# Fitting an antibody Fv to a Ceetrepovirus DUF551 protein

A tryptophan on a loop is the landmark of this site on the target, a DUF551 domain-containing protein from Ceetrepovirus. Both chains of the binder, an antibody Fv, gather around it. Every structure and outcome here is computed, and none rests on a binding measurement.

Target sequence: MTKTLADMTPDERQACVGMWCKIGENWLIIMWIDGDEVGLTSPAWTTPFFETAAKITPRFDIPRAWMPDGTPVKDA

Starting design: VH: EVQLVQSGAEVKKPGESLKISCKGSGYIFTAHHIAWVRQMPGKGLEWMGMIFPFNSTTRYSPSFQGQVTISADKSITTAYLQWSSLKASDTAMYYCARLDNASPEPSLYWGQGTLVTVSS VL: DIVMTQTPLSSPVTLGQPASISCRSSQSLVASNGYTLLSWLQQRPGQPPRLLIYKASSRASGVPDRFSGSGAGTDFTLKISRVEAEDVGVYYCMQLLEPPITFGGGTKVEIK

A model of the two together, with the target as the first chain:
């Protein structure tokens, strides 16, 4: 699935908080979403720190870093 | 309320090891970088490095690479700074800080500091 | 490394008068998203640093409006419009664009 955040409803976008995405060569975690603006964090402190929803494809094929409320992912 | 609480002051001799701690509370510990900052007596601030506790990704300032070890234990929401062999020149105040530049209104939280004195 | 150069080293000020502190970076602090990743910190005597200004010009929560930040690119200014006794301390600029995270050398504000 290559659906961007822009292709999702507001509730669907918020469910993606804590998921990985890739922009250029950098792996980033979706930190927060406010409308079309998305905050991104990187373990290595690499840019971009913010992007628009249209540029972000959440990686559903990769285990998320944490749940949308910030709590740990339970073991499978 | 976000808090960073550091371990108490240390008086050590050259050659001894030391591990100081920074316990975070009131936020999702794994989601935010913790930095260590040195302030030598009467001097400015020096970033030593940082850790991203989720996966322990660590970055060091070139000046401190190989001189200290930064680590974290996410199960107790604690970051650490450690030396294997202290020198008198390590005498300083050490702060931990939660850094954030991914927020629209970033917050910056500092621990109270840990004074490390290394003398014969 | 991004070098942060801060002037003056010391700024003695009469109570109620303005203070102005300059910071210059060795390269642009503008991130790919257009934000300028320059912060100003205040360190009162005996205390840890405190965030005053983020993104060059935005005041942090609880910071009085007598503090203002300006500048873009590589040249930045912190102004205190009317210095009060509680403003005594050392002020630092800090860049958050890329590691190593670097600080200016500090400016001591004191009452003369």
């Amino acid at each position: 699935m290559t659906k961007t955040l822009a292709d999702m409803t507001p509730d669907e976008r918020q469910a993606c908080v804590g998921m990985w995405c890739k922009i250029g060569e950098n792996w980033l975690i979706i930190m927060w979403i406010d409308g079309d603006e998305v905050g991104l964090t990187s373990p290595a402190w690499t840019t971009p720190f913010f992007e628009t929803a249209a540029k972000i494809t959440p990686r559903f094929d990769i285990p998320r870093a944490w749940m949308p409320d910030g709590t740990p992912v339970k073991d499978a | 309320e976000v808090q960073l609480v550091q371990s108490g002051a240390e008086v050590k001799k050259p050659g001894e090891s030391l591990k100081i701690s920074c316990k975070g509370s009131g936020y999702i510990f794994t989601a935010h970088h913790i930095a260590w900052v040195r302030q030598m007596p009467g001097k400015g601030l020096e970033w030593m490095g940082m850790i991203f506790p989720f996966n322990s990704t660590t970055r060091y300032s070139p000046s401190f690479q190989g001189q200290v070890t930064i680590s974290a234990d996410k199960s107790i929401t604690t970051a650490y700074l450690q030396w294997s062999s202290l020198k008198a020149s390590d005498t300083a105040m050490y702060y931990c800080a939660r850094l954030d530049n991914a927020s629209p209104e970033p917050s910056l939280y500092w621990g109270q500091g840990t004074l490390v004195t290394v003398s014969s | 490394d991004i070098v942060m150069t801060q002037t003056p080293l010391s700024s003695p000020v009469t109570l109620g008068q303005p203070a102005s502190i300059s910071c210059r970076s060795s390269q642009s602090l503008v991130a790919s998203n257009g934000y300028t990743l320059l912060s100003w910190l205040q360190q009162r005597p005996g205390q840890p640093p405190r965030l005053l200004i983020y993104k060059a010009s935005s005041r942090a929560s609880g910071v009085p409006d007598r503090f203002s930040g300006s500048g873009a690119g590589t040249d930045f200014t912190l102004k205190i419009s009317r210095v009060e006794a509680e403003d005594v301390g050392v002020y630092y600029c800090m860049q958050l664009l890329e590691p190593p995270i670097t600080f200016g050398g500090g400016t001591k504000v004191e009452i003369k």

Numbering is sequential along each chain. Binder residues carry VH or VL, and unprefixed residues belong to the target.

That tryptophan, Trp45, starts out surrounded by VH His33, VH Met50, VH Leu99, VH Asn101, VL Leu96, VL Pro99 and VL Ile101. VH also covers Pro43 and Trp66, while VL meets Phe49, Phe50 and Glu37. Each variant is made from the best design so far and compared with it.

## The Trp45 loop and neighbouring Trp66

Does VH Asn101His/VL Ser32Gln make the predicted association less stable?

Result: No, the modelled association becomes more stable, and both substitutions are kept. In CDR-H3, histidine retains asparagine's contacts with Trp45 and Phe49 and adds Thr41. In CDR-L1, serine only grazes Pro48, whereas the longer glutamine hydrogen-bonds to Glu51. A ring among aromatic neighbours and a longer polar reach could each help.

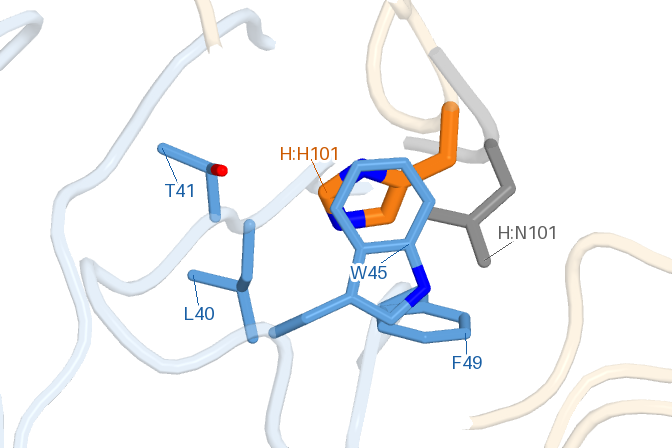
VH Asn101His is shown with the old side chain gray, the new one orange, and target Thr41, Trp45 and Phe49 blue. Each close-up shows one of several predicted models, with close polar atoms joined by dashes; only those that persist from model to model count as bonds in the text.

Does the VH Thr57Asp/VH His101Leu variant gain or lose predicted affinity?

Result: It loses a great deal of predicted affinity and is dropped. The threonine, in CDR-H2, rests against Pro43 and Ala44, and the histidine against Thr41, Trp45 and Phe49. The variant cannot be placed reliably, so its contacts are unknown. Aspartate may be costly against a nonpolar stretch of loop, but the pair does not isolate it.

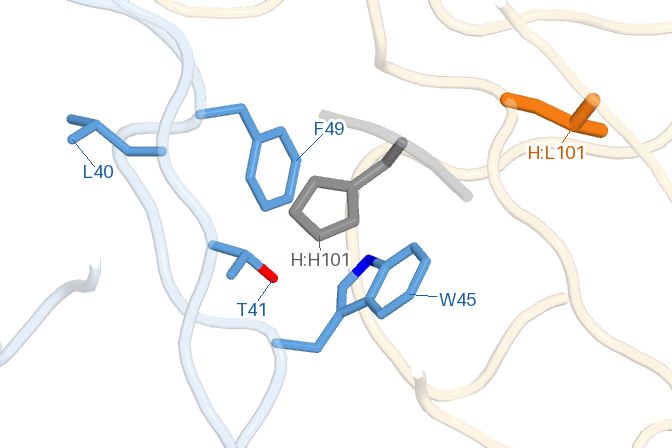
VH His101Leu is overlaid on the earlier pose beside Thr41, Trp45 and Phe49.

How does the VH Ala31Trp/VH His33Val variant fare against the target?

Result: It is predicted to fare far worse and is set aside. In CDR-H1, the alanine touches Trp66, while the histidine lies against Trp45 and hydrogen-bonds to the backbone of Ser42 and Pro43. No dependable structure emerges, but valine's side chain cannot make those bonds, and tryptophan may be hard to accommodate.

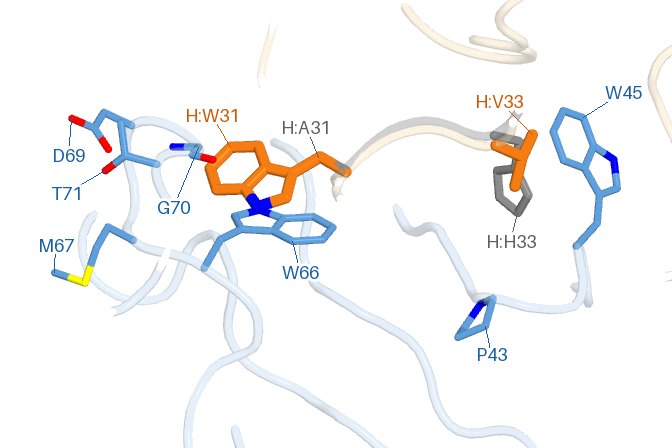
VH Ala31Trp/VH His33Val is overlaid on the earlier pose near Pro43, Trp45 and Trp66.

Is predicted binding preserved in the VH Phe52Leu/VH Ala102Gly variant?

Result: No, predicted binding is greatly reduced, and neither substitution is kept. The phenylalanine in CDR-H2 spans Ile29, Pro43 and Trp66. The alanine in CDR-H3 touches Met31, and its backbone hydrogen-bonds to Trp32. The new arrangement is uncertain, though both changes remove nonpolar surface and glycine may loosen the loop.

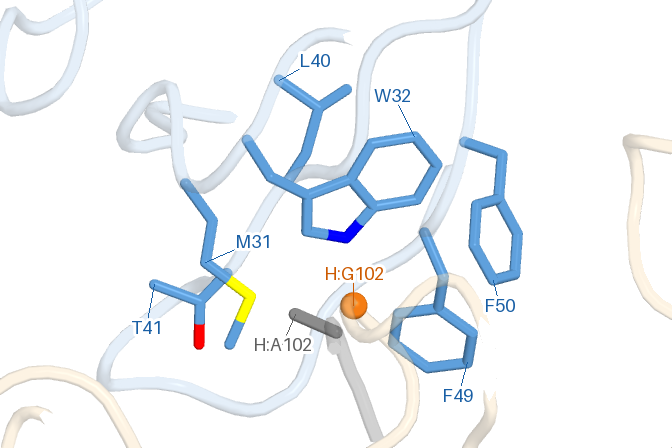
VH Ala102Gly appears with Met31, Trp32, Phe49 and Phe50.

Does VH Ala31Lys make the modelled association less stable?

Result: Yes, the predicted association becomes much less stable, so alanine stays. A methyl group against Trp66 gives way to a long, charged chain. This substitution alone is responsible, but without a trustworthy pose the contacts cannot say why.

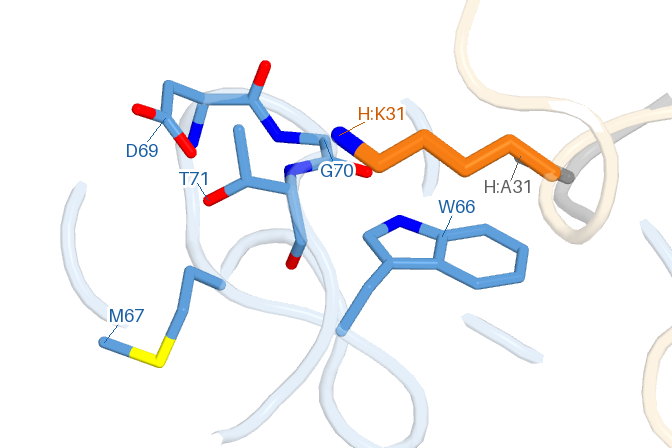
VH Ala31Lys is overlaid on the earlier pose near Trp66, Asp69 and Gly70.

## The pocket around Trp45

Does the VH His101Asp variant gain or lose computed affinity?

Result: It loses computed affinity heavily and is discarded. Histidine lies against Thr41 and the rings of Trp45 and Phe49, while the aspartate variant finds no convincing placement. A likely reason is that a carboxylate would shed water here with no positive partner to compensate.

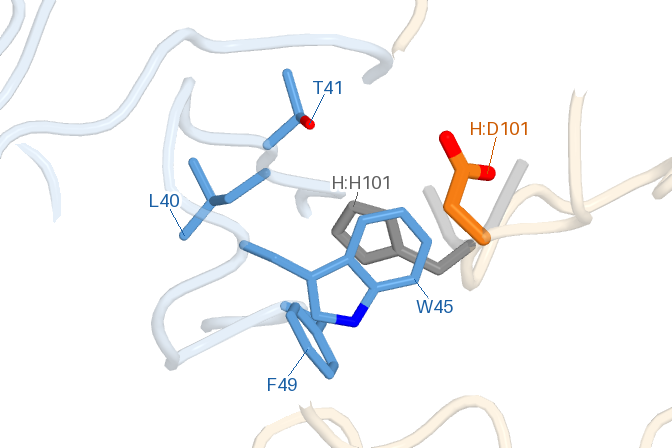
VH His101Asp is overlaid on the earlier pose beside Thr41, Trp45 and Phe49.

How does VH Leu99Met/VL Leu96His compare with the best design so far?

Result: It fares far worse in the prediction, and both leucines stay. They meet Trp45 from CDR-H3 and CDR-L3, and the backbone of VL Leu96 also hydrogen-bonds to it. The variant's contacts are unresolved. A more flexible methionine and a more polar histidine may together make a poorer wall for the indole ring.

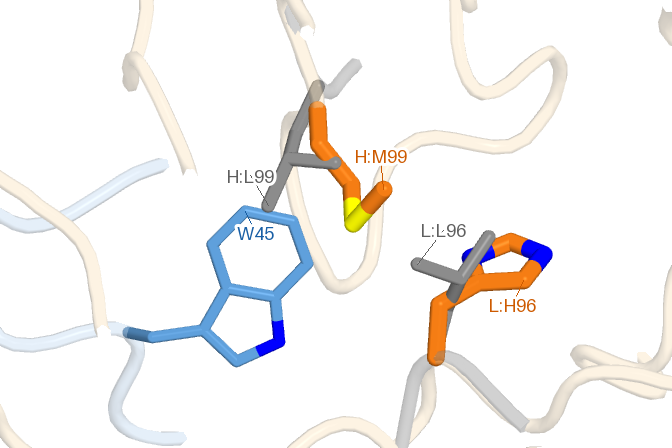
VH Leu99Met/VL Leu96His is overlaid on the earlier pose around Trp45.

Is modelled binding preserved with VH His33Asp/VH Ala102Gly?

Result: No, modelled binding is sharply reduced, and the pair is dropped. There is no reliable complex to inspect. Aspartate is shorter than histidine and may reproduce neither its bonds to the Ser42 and Pro43 backbone nor its contact with Trp45. Glycine, which removes the methyl group near Met31, may share the blame.

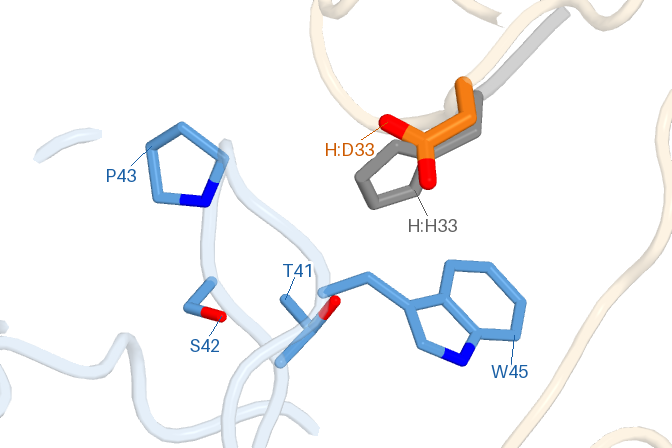
VH His33Asp is overlaid on the earlier pose beside Ser42, Pro43 and Trp45.

Does VH His33Tyr/VH His101Phe make the predicted complex less stable?

Result: Yes, it is predicted to be far less stable, so both histidines remain. Each touches Trp45, and where their replacements would sit is unclear. Keeping aromatic rings is apparently not enough. Larger ones may crowd the pocket, or tyrosine may miss the target backbone that VH His33 reaches.

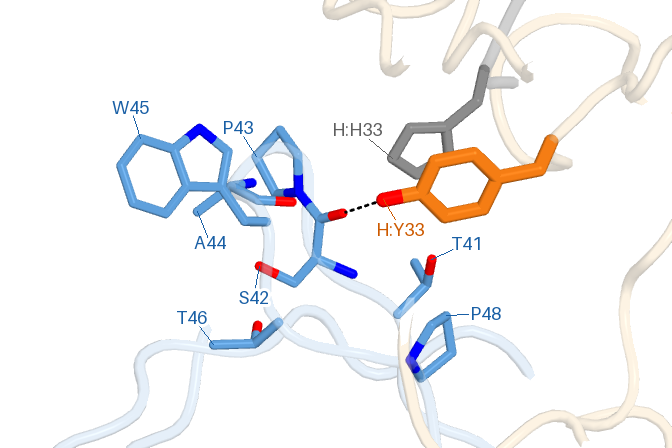
VH His33Tyr appears with Ser42, Pro43, Ala44 and Trp45.

Is the VH His33Val/VL Leu97Trp variant expected to gain or lose affinity?

Result: It is expected to lose much of its affinity and is not kept. VL Leu97, in CDR-L3, only brushes Trp45 and Phe49, and no credible pose shows what tryptophan does there. Losing the hydrogen bonds of VH His33 is again a plausible cause, although added bulk could contribute.

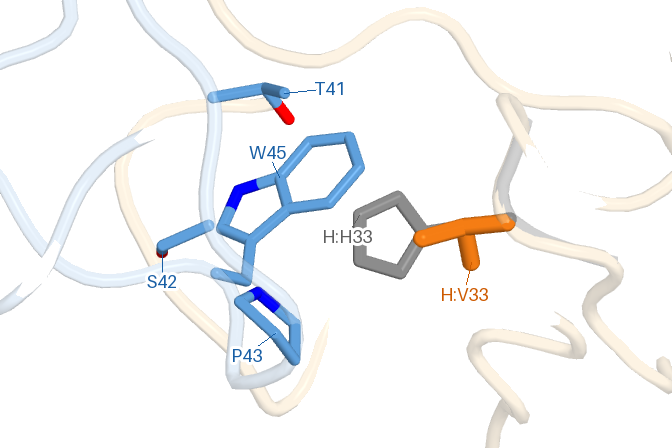
VH His33Val is overlaid on the earlier pose beside Ser42, Pro43 and Trp45.

## The aromatic flanks and CDR-H2

How does the VH Thr30Met/VH Ala102Pro/VL Ile101Leu variant fare?

Result: It is predicted to fare better, and all three substitutions are carried forward. In CDR-H1, threonine scarcely reaches Trp66, but methionine lies against both Trp66 and Pro72. Proline trades alanine's Met31 contact and backbone bond to Trp32 for contact with Phe49 and Phe50. The VL leucine meets Trp45 as isoleucine does, and VH His33 gains packing against Pro43.

Wider nonpolar coverage, perhaps helped by proline stiffening CDR-H3, could explain the gain, though no single substitution can claim it.

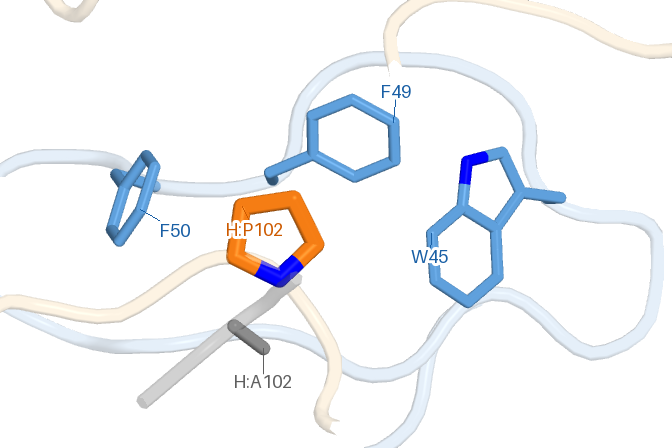
VH Ala102Pro appears with Trp45, Phe49 and Phe50, the old binder overlaid on the new pose.

Is predicted binding preserved in VH Phe52Trp/VH Asn55Leu/VL Leu96Tyr?

Result: No, predicted binding is reduced, and the variant is set aside. Tryptophan keeps Ile29, Thr41 and Pro43, adding Ser42 and a hydrogen bond to Thr41, but loses Trp66. The VH leucine gives up asparagine's faint touch on Pro43. Tyrosine retains the backbone bond to Trp45 without the packing.

Elsewhere, the VH Ala31 backbone bonds to Thr41, VH Asp100 meets Trp45 and VH Pro104 meets Asp34. However, VH Leu99 leaves Trp45, VH His33 stops packing against Pro43, and VH Arg59 loses its bond to Ala44. The new contacts seem not to repay the disturbance around the target's tryptophans.

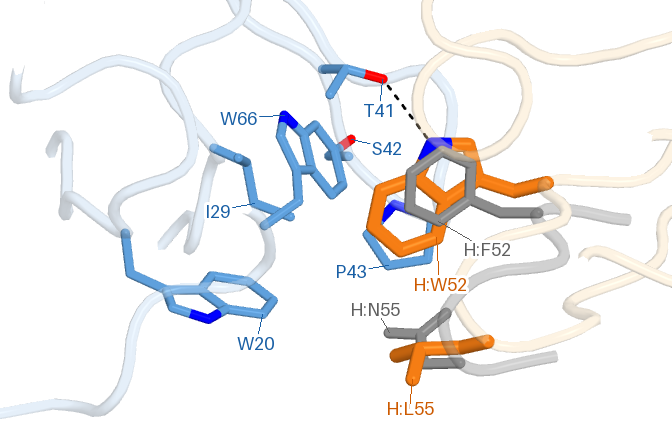
VH Phe52Trp/VH Asn55Leu appears with Ile29, Thr41, Pro43 and Trp66.

Does VH Phe52Val/VH His101Leu make the computed association less stable?

Result: Yes, the computed association becomes far less stable, and the pair is dropped. Beforehand, phenylalanine covers Ile29, Thr41, Pro43 and Trp66, and histidine touches Trp45 and Phe49. The variant has no well-defined placement. Valine is probably too short to span the phenylalanine's patch, but its effect is not separated from leucine's.

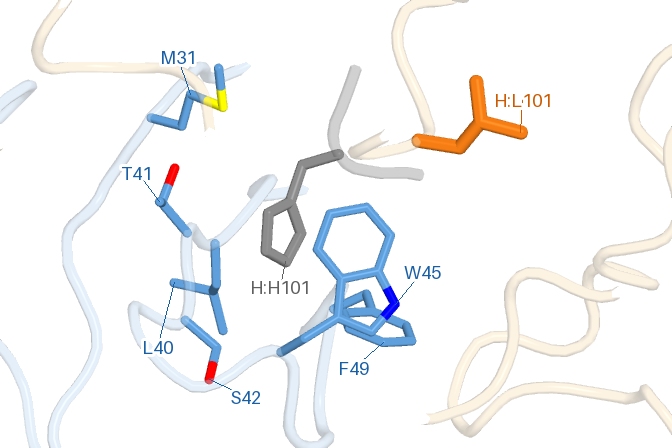
VH His101Leu is overlaid on the earlier pose near Thr41, Trp45 and Phe49.

Does the VH Arg59Asn variant gain or lose predicted affinity?

Result: Neither; predicted affinity is about unchanged, and arginine stays. Its hydrogen bond from CDR-H2 to the Ala44 backbone disappears, asparagine makes no lasting contact, and VH His33 loses its packing against Pro43. The bond appears to contribute little, perhaps because water can replace it.

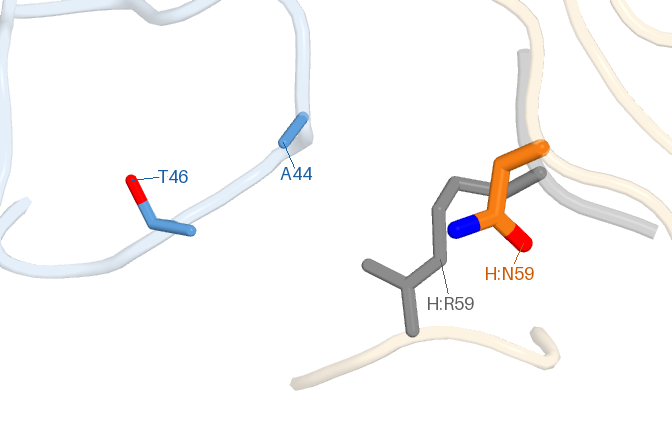
VH Arg59Asn appears with Ala44 and Thr46.

## The VL side, around Phe49 and Phe50

How does VH His101Leu/VL Asn33Arg fare against the best design so far?

Result: It fares better in the prediction, and both substitutions are kept. Leucine preserves histidine's contacts with Trp45 and Phe49. In CDR-L1, asparagine touches only Phe50, whereas arginine also reaches Glu37, Glu51 and Thr52. VH Arg59 gains packing against Ala44 and VL Leu37 against Phe50, while VH Pro102 leaves Phe49.

A long, positive side chain plausibly suits this acidic edge. Leucine is evidently acceptable at VH 101, which suggests that the earlier losses involving it depend on the accompanying substitutions.

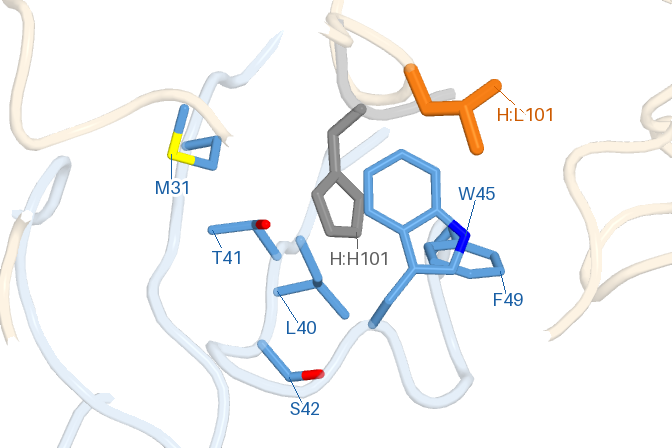
VH His101Leu appears with Thr41, Trp45 and Phe49.

Is modelled binding preserved in the VL Leu96Ile/VL Leu97Ile variant?

Result: Yes, modelled binding is essentially preserved, but with no gain the leucines remain. VL Ile96 keeps both the packing and the backbone bond to Trp45. VL Ile97 skims Phe49, where leucine skims Trp45 as well. Moving a branch while keeping size and hydrophobicity seems to matter little here.

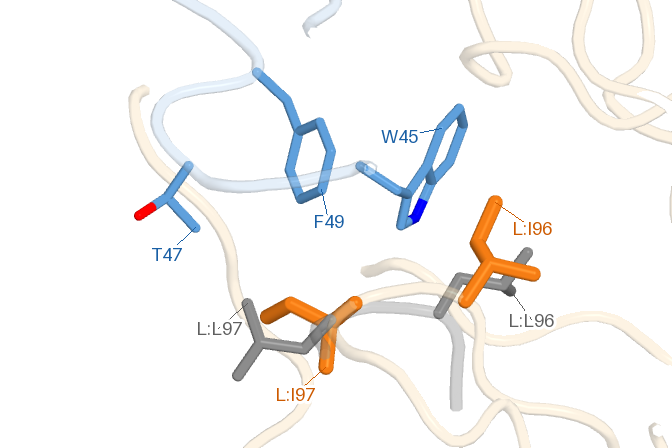
VL Leu96Ile/VL Leu97Ile appears with Trp45, Thr47 and Phe49.

## CDR-H1 and the Trp66 loop

Does VH Ala31Arg make the predicted association less stable?

Result: No, the predicted association becomes more stable, and arginine is kept. Alanine touches only Trp66, while arginine also lies against Met31 and Gly70. VH Pro102 gains Thr41 and Phe49, and VL Leu37 loses Phe50.

Positive charge alone is an unlikely explanation, given lysine's large predicted loss here. Arginine's flat guanidinium group may pack better, but lysine is tested in an earlier design, so the intervening substitutions may also matter.

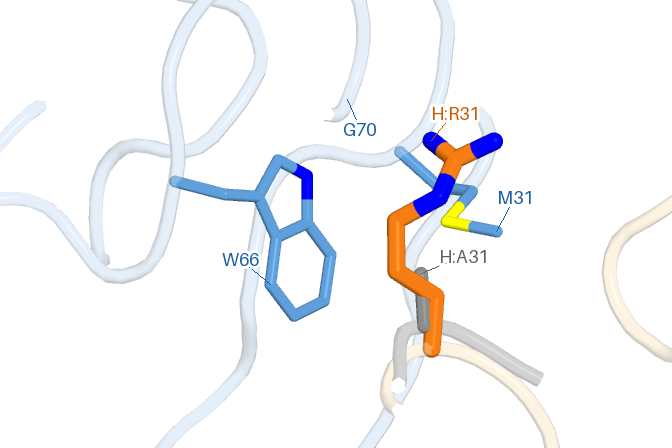
VH Ala31Arg appears with Met31, Trp66 and Gly70.

## The whole interface

This last variant is the best overall and is predicted to bind far better than the start. It carries VH Thr30Met/VH Ala31Arg/VH Asn101Leu/VH Ala102Pro and VL Ser32Gln/VL Asn33Arg/VL Ile101Leu.

Final design: VH: EVQLVQSGAEVKKPGESLKISCKGSGYIFMRHHIAWVRQMPGKGLEWMGMIFPFNSTTRYSPSFQGQVTISADKSITTAYLQWSSLKASDTAMYYCARLDLPSPEPSLYWGQGTLVTVSS VL: DIVMTQTPLSSPVTLGQPASISCRSSQSLVAQRGYTLLSWLQQRPGQPPRLLIYKASSRASGVPDRFSGSGAGTDFTLKISRVEAEDVGVYYCMQLLEPPLTFGGGTKVEIK

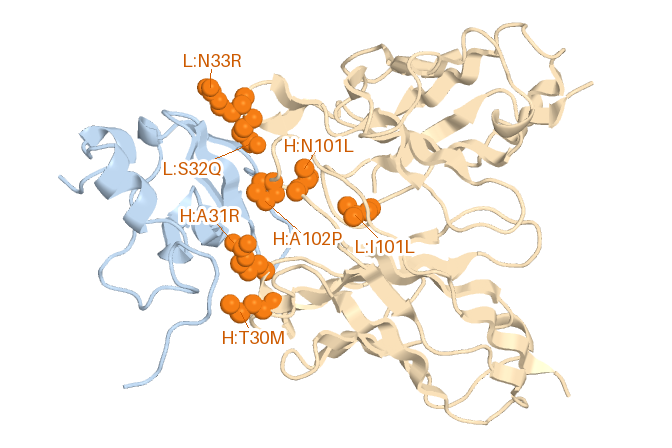
The final complex shows the target in pale blue and the binder in pale orange, with side chains that differ from the start as orange spheres.

The predictions favor a largely nonpolar pocket for Trp45, lined by VH Met50, VH Leu99, VH Leu101, VL Leu96, VL Pro99 and VL Leu101. Histidine also serves at VH 101, and isoleucine at VL 96. VH His33 ties this pocket to the backbone of Ser42 and Pro43. Every variant replacing it fares far worse, although each carries a second substitution.

Around Trp66, they favor broad packing from VH Phe52, VH Phe54, VH Met30 and VH Arg31. In CDR-H3, the compact VH Pro102 ends up against Met31, Gly39 through Thr41, Phe49 and Phe50, with its backbone bonded to Trp32. The acidic edge suits positive or hydrogen-bonding partners: in the final model, Glu37 forms a salt bridge with VL Arg33 and a hydrogen bond with VL Tyr35.

The predictions argue most directly against aspartate at VH 101 and, at least in the earlier design, lysine at VH 31. With the less certain evidence of combined substitutions, they also discourage replacing VH His33 or VH Phe52, placing aspartate at VH 57 or glycine at VH 102, and putting a polar ring at VL 96.